The target is a bacterial RidA family protein.

Target sequence: MQRVQSGRPLEKQIGFSRVVVAGDLVAVSGCAPTNPDGSSAGGDDPYEQARACLEVIKTALETAGAGLEDVYRTRMYILRAGDSKAVGRAHAEYFAGHPPASTMIVVKELLRPEWLVEIEADARVNLR

Starting minibinder sequence: HVETPEEIDQRRLAALFAVRRLPYKIKKLDSPAAKRQLEGPIGRLLRLLDRFESGEPATNADERAIAALEREVDAVVAAVEAANQ

Predicted complex (target, then binder):
């Protein structure tokens, strides 16, 4: 089992990895809406925040030798039920042609006050 | 400088994921001819992947071999993409 950390202090403090590869399985930890430099992305726009989450997921998958078309499961955690259409639109665009099994639920809060959405993904790829 | 166990494992992981990405790129190519051209490189990449998955450290020679394979694969991918324009 291979574990990739992104160098974020919380990964060591809490004990989690950005990506875990277990044979054919690729698990991506929950991705908050962040830019490559780690700052929060998407402003107050749930659609843009969802896109930012999905870009972090896409980059994490690519690092592991996988892509969005290999994703079979997503879970979307949103702060406000009224944002579900905007978040769902971003998700539909990223998974066009290869929709995964998916869950979207409203949560009480996310770990930063500016975050409206966090997304996790599971993928499967056989390279052999 | 003497590498720590953590530094050795980080080199192994970097090599492992580099060799995962290259067969994935080849798998996604829409060119049977390019895939045939890259069959030898695929075999070498998968043997490296098996070694690193088993925990074997990456050597300087391994890193050079991976860089050479990456250049070879990227050149073929670029040629396929140019032909598809």

All structures and outcomes here are computed predictions, and none has been checked by experiment.

## Variant 1: K28M and E53Q

What happens when the starting binder takes K28M in helix 1 and E53Q in helix 2?

The pair is predicted to destabilize the complex greatly. Binder K28 and E53 form salt bridges with target E69 and R128, respectively. Both replacements are uncharged, and the variant has no reliable placement on the target. Lost charge pairing is a likely cause, though neither swap can be blamed alone.

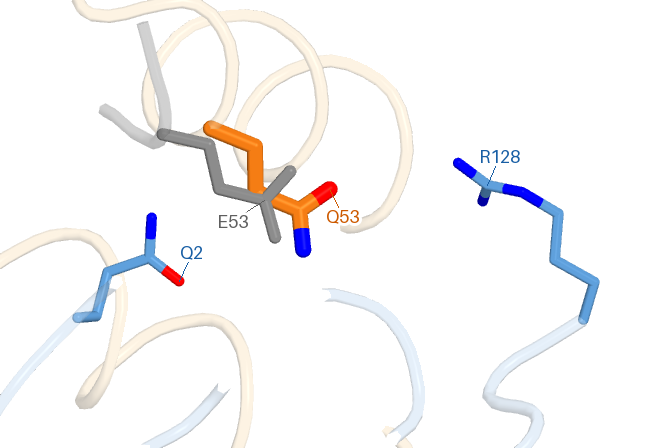
E53Q is shown near target Q2 and R128, with the old side chain gray, the new one orange and target residues blue. Dashes in these pictures mark polar contacts in a single prediction; the discussion ignores those that don't recur across predictions.

## Variant 2: Y24W

How does a larger ring in helix 1, Y24W, fare?

It ranks about the same, so the starting design stays. Binder Y24 lies against target G65, A66, G67, D70, V125 and L127, and hydrogen bonds to E69, D70 and the G67 backbone. Tryptophan instead rests on target E62, G65 and A66 and bonds to the A66 backbone, while binder P23 settles against target L127. The new contacts seem to offset those lost.

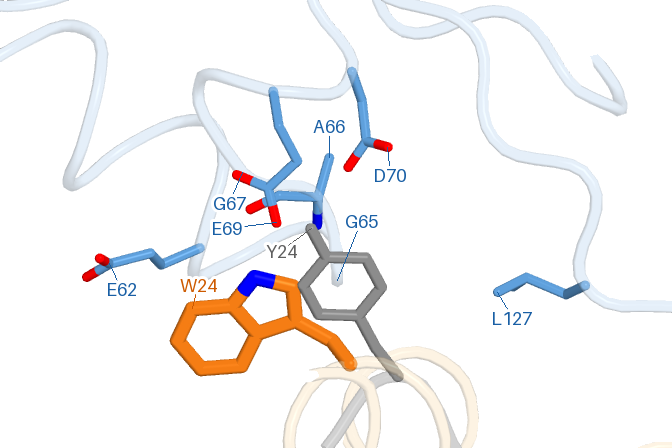
Y24W is shown with target E62, G65, A66, G67, E69, D70 and L127.

## Variant 3: D50K

What does reversing a charge in helix 2 with D50K do?

The modelled interface deteriorates sharply. Binder D50 forms a salt bridge with target R128, and with lysine there the binder's position becomes uncertain. Putting a positive charge beside that arginine probably turns attraction into repulsion.

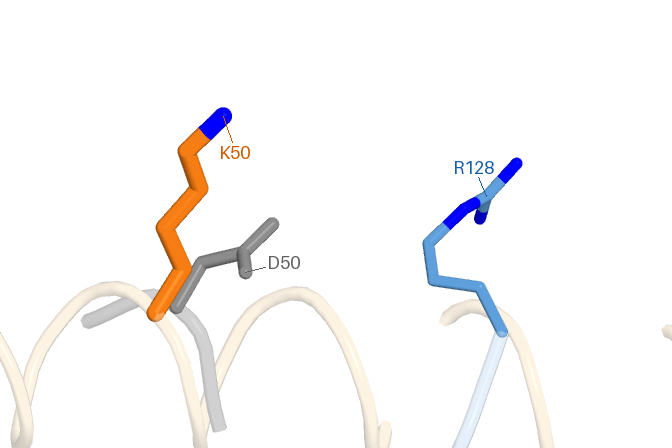
D50K is shown beside target R128.

## Variant 4: E53F

What follows from an aromatic swap in helix 2, E53F?

This variant ranks far worse than the start, and no dependable arrangement of the complex emerges. Phenylalanine cannot reproduce the salt bridge from binder E53 to target R128. Together with D50K, this suggests that the arginine needs both acidic partners.

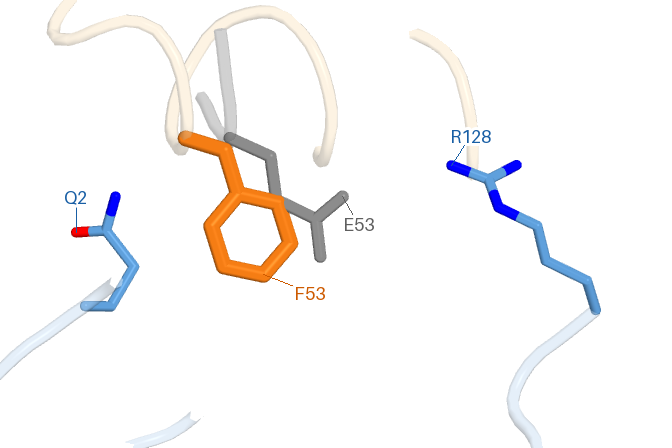
E53F is shown with target Q2 and R128.

## Variant 5: K27G and E53A

How does the binder respond to two smaller residues, K27G in helix 1 and E53A in helix 2?

A large destabilization is predicted, with the docking left unresolved. In the start, binder K27 hydrogen bonds to the backbone of target N126, and E53 pairs with target R128. Alanine removes the charge, and glycine may also loosen the helix, but their effects cannot be separated.

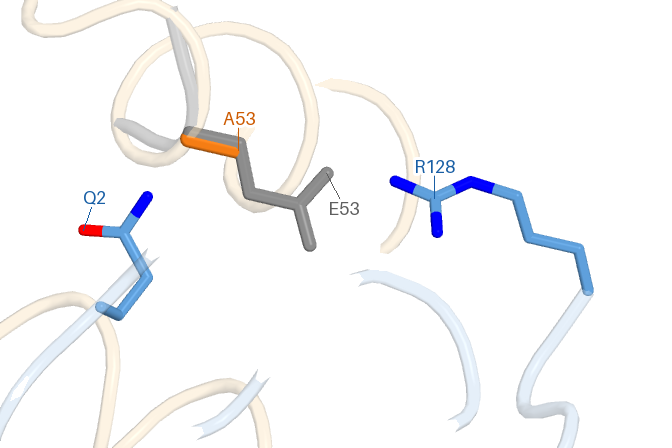
E53A is shown near target Q2 and R128, with the variant laid onto the earlier design's pose.

## Variant 6: F17Y

What does adding a hydroxyl in helix 1 through F17Y change?

The design ranks far worse and cannot be placed with confidence. Binder F17 nestles among target Q2, V4, V21 and A64, a largely nonpolar patch. The hydroxyl may crowd this site or be buried without a hydrogen bond partner.

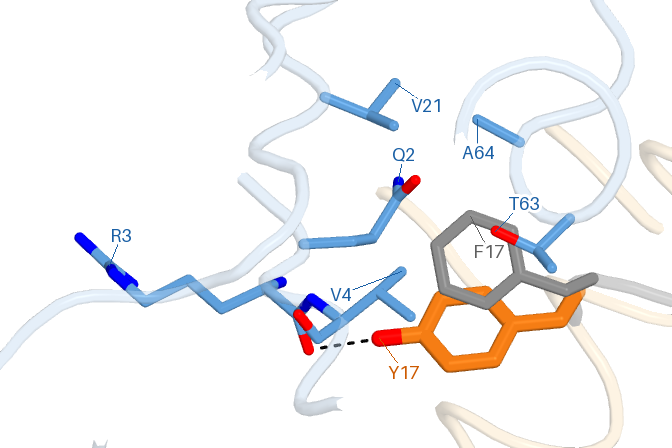
F17Y is shown among target Q2, R3, V4, V21, T63 and A64.

## Variant 7: F17R and Y24L

What if helix 1 trades two rings for other shapes, with F17R and Y24L?

The modelled interface deteriorates severely, leaving no trustworthy contacts to inspect. Arginine brings charge to where binder F17 meets target V4 and V21, and leucine cannot make Y24's hydrogen bonds to target G67, E69 and D70. Either change could account for the result.

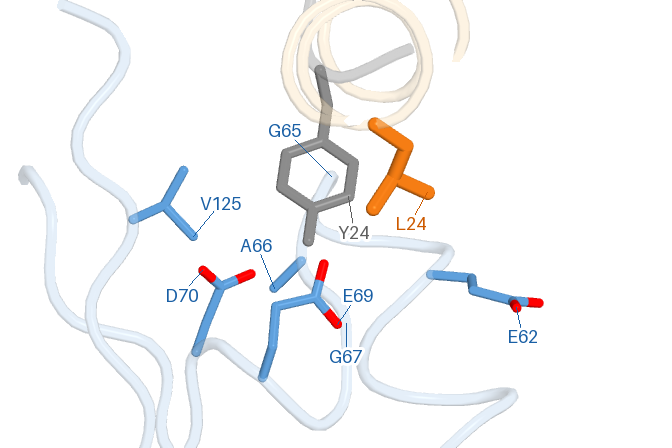
Y24L is shown with target E62, G65, A66, G67, E69, D70 and V125.

## Variant 8: R20Y

Where does R20Y, in helix 1, rank against the start?

It ranks far worse, and its binding geometry is unsettled. Binder R20 lies against target A64 and L127 and hydrogen bonds to the A64 backbone. A rigid ring probably cannot follow the path of arginine's long, flexible side chain.

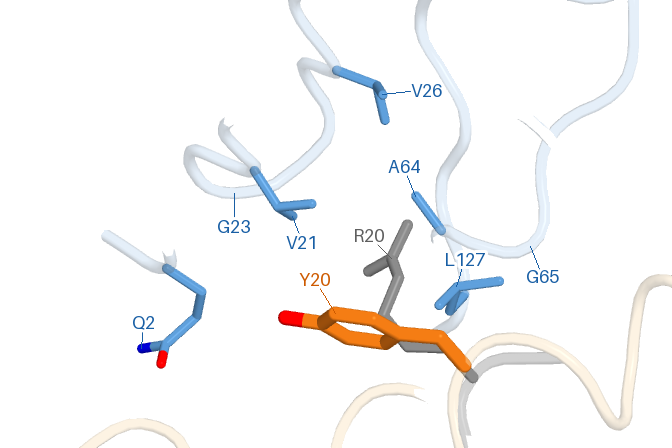
R20Y is shown with nearby target residues, including V21, A64 and L127.

## Variant 9: F17I and R21N

How do F17I and R21N act together in helix 1?

They are predicted to destabilize the complex. Binder I17 touches only target T63, giving up the patch that phenylalanine covers. Binder R21 rests on target E62 and T63 and bonds to the T63 backbone, whereas asparagine bonds to the backbones of E62 and G65.

Elsewhere, binder L13 leaves target Q2, while binder R20 and L49 gain contact with target V21 and R128, respectively. These gains apparently fall short of replacing the lost packing.

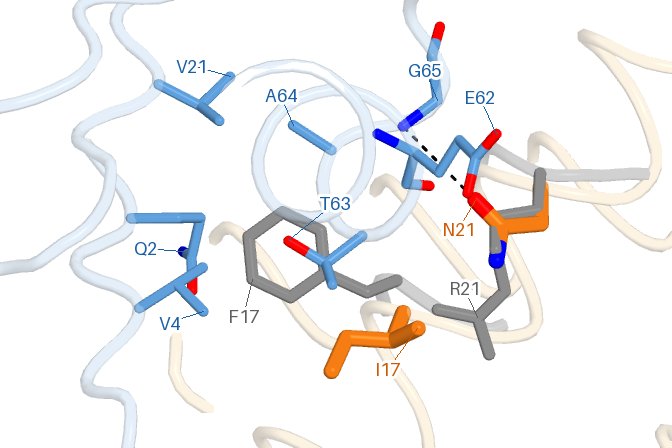
R21N and F17I are shown with target Q2, V4, V21 and E62 through G65.

## Variant 10: L69I

What is the effect of L69I in the binder's helix 3?

The ranking is essentially unchanged, and the start remains the best design so far. Neither leucine nor isoleucine keeps a contact with the target here, so exchanging these similar side chains plausibly leaves the interface undisturbed.

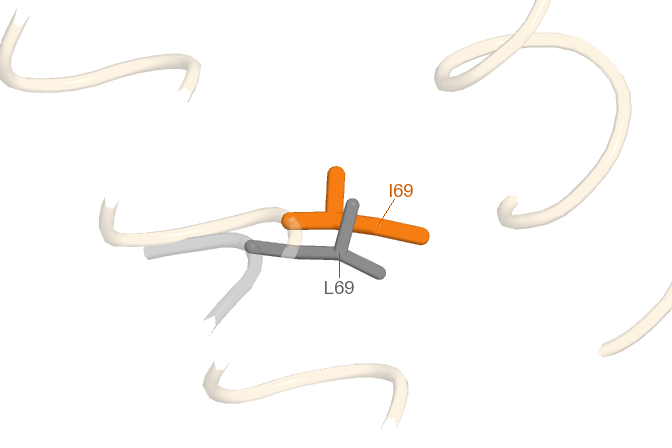
L69I is shown with no target residue close enough to draw.

## Variant 11: I42R

What comes of placing a positive charge in helix 2 with I42R?

The modelled interface improves greatly, making this the best design so far, and R42 is carried forward. Binder I42 has no lasting target contact, but arginine hydrogen bonds to the backbone of target L127 and R128. Its length and hydrogen bond donors appear well suited to reaching backbone oxygens at the end of the target chain.

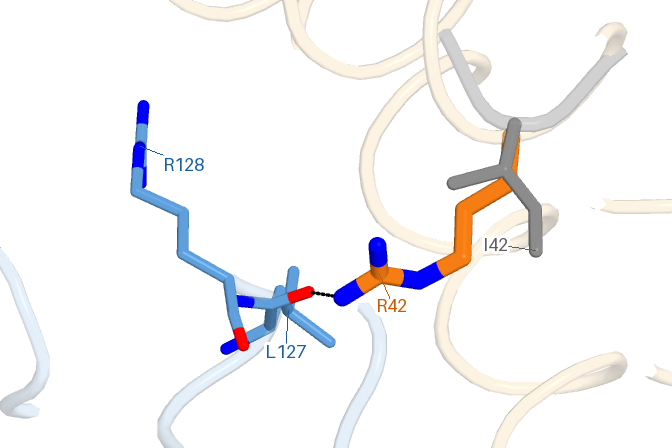
I42R is shown beside target L127 and R128.

## Variant 12: L16F

With R42 in place, how does L16F in helix 1 compare?

It ranks about level with the best design so far and is not kept. Binder L16 touches target Q2, and phenylalanine reaches V21 as well. However, binder L13 loses its own contact with Q2, so gain and loss may cancel.

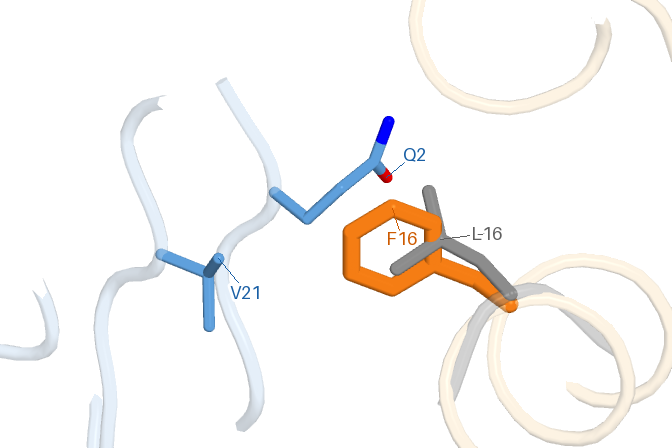
L16F is shown with target Q2 and V21.

## Variant 13: Y24F

What does removing a hydroxyl from helix 1 through Y24F do?

The swap is predicted to destabilize the complex. The ring still lies on target G65, A66, G67 and L127, but the hydrogen bonds to G67, E69 and D70 vanish, as does packing against D70 and V125. The hydroxyl seems to anchor the ring, and unlike tryptophan, phenylalanine makes no substitute bond.

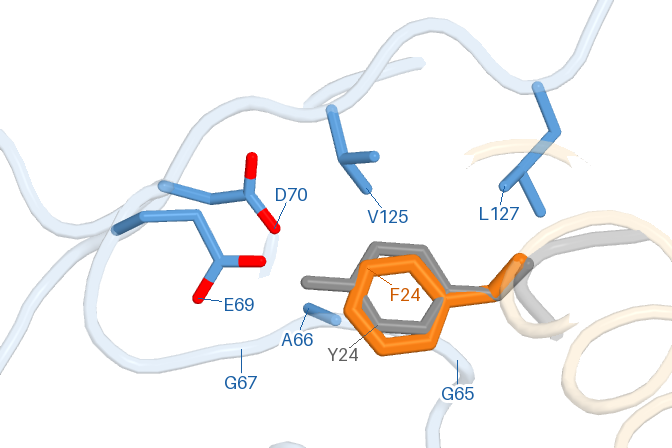
Y24F is shown with target G65, A66, G67, E69, D70, V125 and L127.

## Variant 14: R12V

How does R12V, earlier in helix 1, affect the design?

It ranks worse than the best design so far. Binder R12 hydrogen bonds to target Q2, while the short valine makes no persistent contact. Binder L13 also loses Q2, and binder R21 loses its packing and backbone bond with target T63. R12 may therefore help seat a longer stretch of the helix.

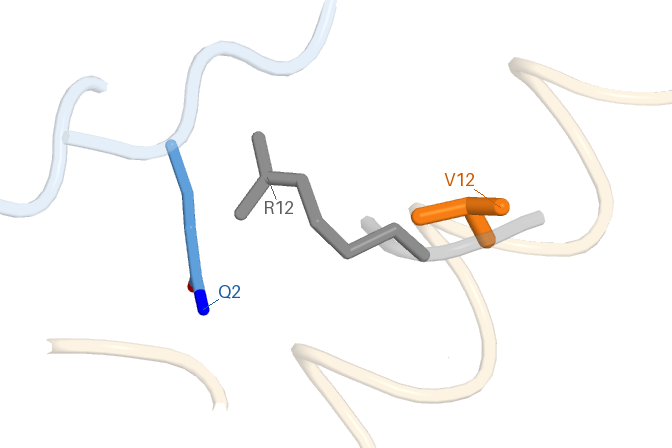
R12V is shown beside target Q2.

## Variant 15: R20K and K28R

What results from two swaps that preserve charge in helix 1, R20K and K28R?

The variant ranks far worse and finds no convincing position on the target. In the best design so far, binder R20 touches target V21 and L127 and bonds to the A64 backbone, while binder K28 rests against target E69 in a salt bridge. Shape or bonding geometry probably matters beyond charge at one or both positions.

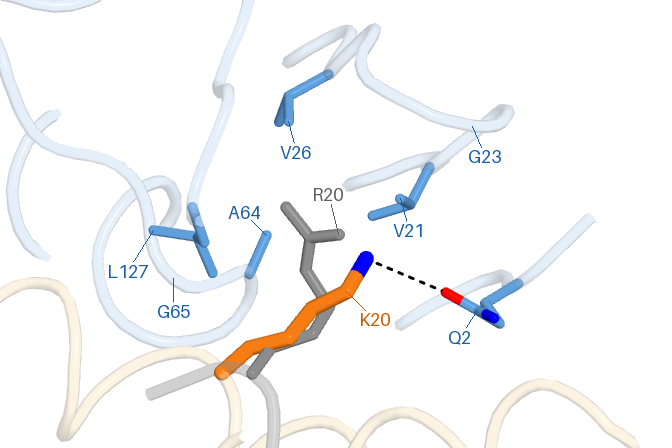
R20K is shown with nearby target residues, including V21, A64 and L127.

## Variant 16: Y24R

How does the charged swap Y24R in helix 1 turn out?

The modelled interface deteriorates. Arginine touches target A66 and forms a salt bridge with E69, but gives up most of tyrosine's broad footprint. Binder K28 loses its own bridge to E69, suggesting that one charge pair merely displaces another. New contacts from binder R20 to target A64 and from binder L49 to target L127 do not appear to compensate.

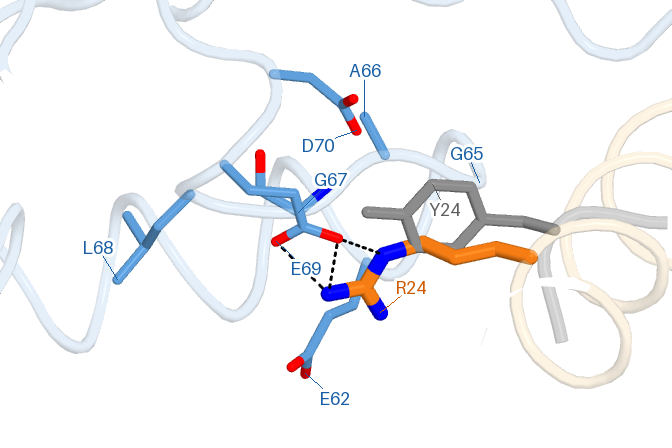
Y24R is shown with target E62 and G65 through D70.

## Variant 17: Y24L and R42L

What happens with leucines in helices 1 and 2, Y24L and R42L?

Together they are predicted to destabilize the complex severely, and no reliable docking remains. Leucine side chains can supply neither Y24's hydrogen bonds to target G67, E69 and D70 nor R42's to the backbone of target L127 and R128. Earlier single swaps suggest that both losses matter, though their shares here are unknown.

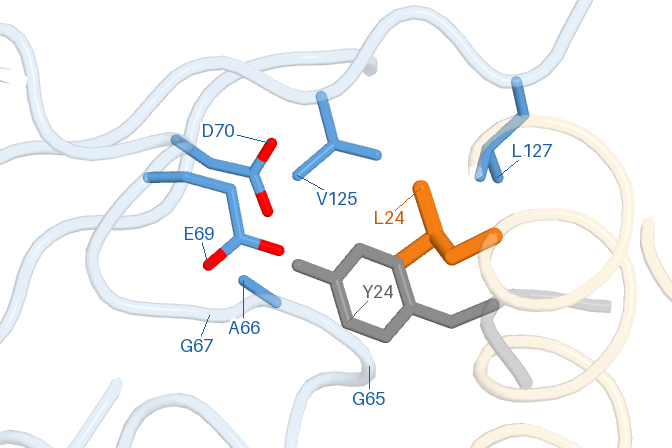
Y24L is shown with target G65, A66, G67, E69, D70, V125 and L127.

## Variant 18: L13I and F17I

How do two isoleucines in helix 1, L13I and F17I, fare?

The pair ranks worse. Binder L13 rests against target Q2, whereas I13 only grazes Q2, R3 and V4. Binder I17 keeps target V4 and adds T63 but loses Q2, V21 and A64, and binder R42 drops its bond to target R128. Isoleucine may fill the patch less well than phenylalanine, although F17I is not tested alone.

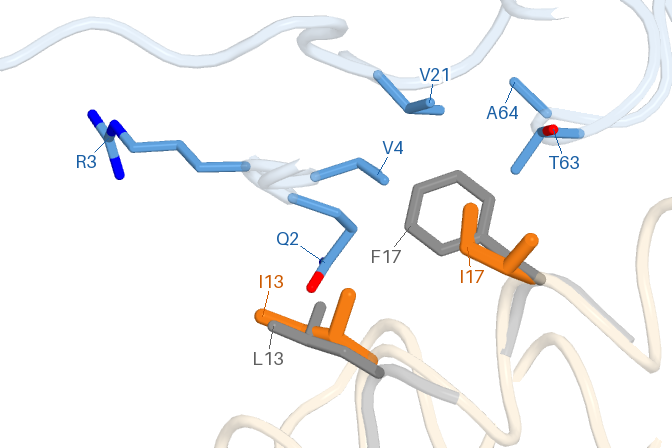
F17I and L13I are shown with target Q2, R3, V4, V21, T63 and A64.

## Variant 19: P23L and R47E

What do P23L in helix 1 and R47E in helix 2 do together?

They are predicted to stabilize the complex, and both are kept. Binder P23 only brushes target L127, while leucine packs against it, although binder R42 loses its bond to the L127 backbone. Replacing proline may also steady the helix. Binder position 47 has no sustained target contact before or after, so contacts reveal no role for R47E, but neither swap can take sole credit.

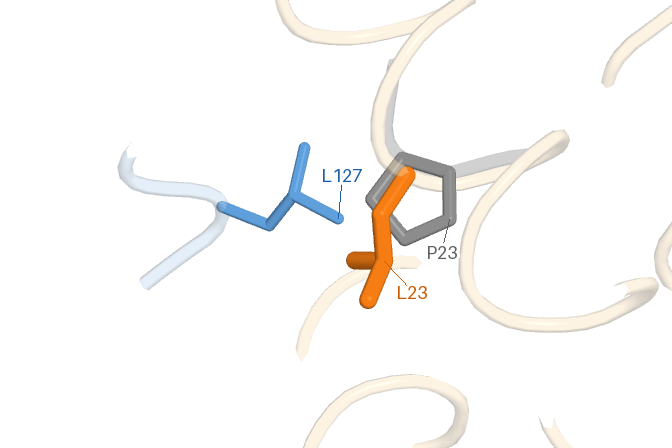
P23L is shown beside target L127.

## What the target wants from a binder

The best design overall carries P23L, I42R and R47E. It ranks far better than the start, and its interface is predicted with confidence.

Final sequence: HVETPEEIDQRRLAALFAVRRLLYKIKKLDSPAAKRQLEGPRGRLLELLDRFESGEPATNADERAIAALEREVDAVVAAVEAANQ

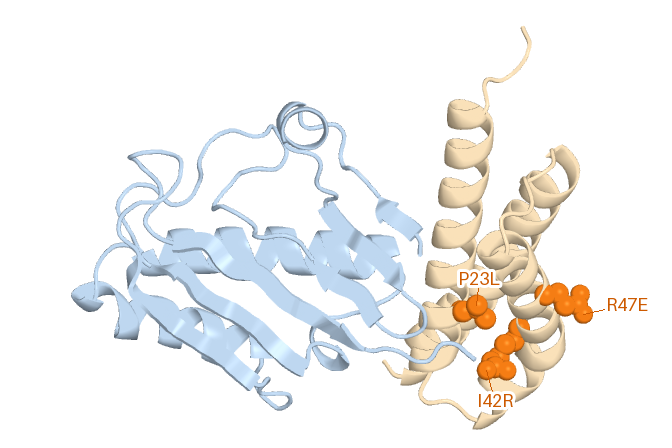
The final complex is shown with the target pale blue, the binder pale orange and the side chains changed by P23L, I42R and R47E as orange spheres.

The predictions favor two aromatic anchors on binder helix 1. Phenylalanine at 17 suits the patch formed by target Q2, V4, V21 and A64. Position 24 calls for a ring that can also hydrogen bond along the target's G65 to D70 stretch, with tyrosine and tryptophan ranking about equally.

Around these anchors, the favored binder keeps R12 bonded to target Q2, R20 bonded to the backbone of target A64, and K28 paired with target E69. Leucine at binder position 23 adds nonpolar contact with target L127, though its benefit is seen only alongside R47E. On helix 2, the predictions favor surrounding target R128, with acidic D50 and E53 pairing with its charge and R42 reaching its backbone.

Binder positions 16 and 69 tolerate the nonpolar swaps tried, without gain. The predictions argue against polar or charged groups at binder position 17, phenylalanine or arginine at 24, tyrosine at 20, valine at 12, and loss of either acid facing target R128. Even swaps that look conservative deserve caution where a side chain's exact shape and hydrogen bonds appear to hold the modelled interface together.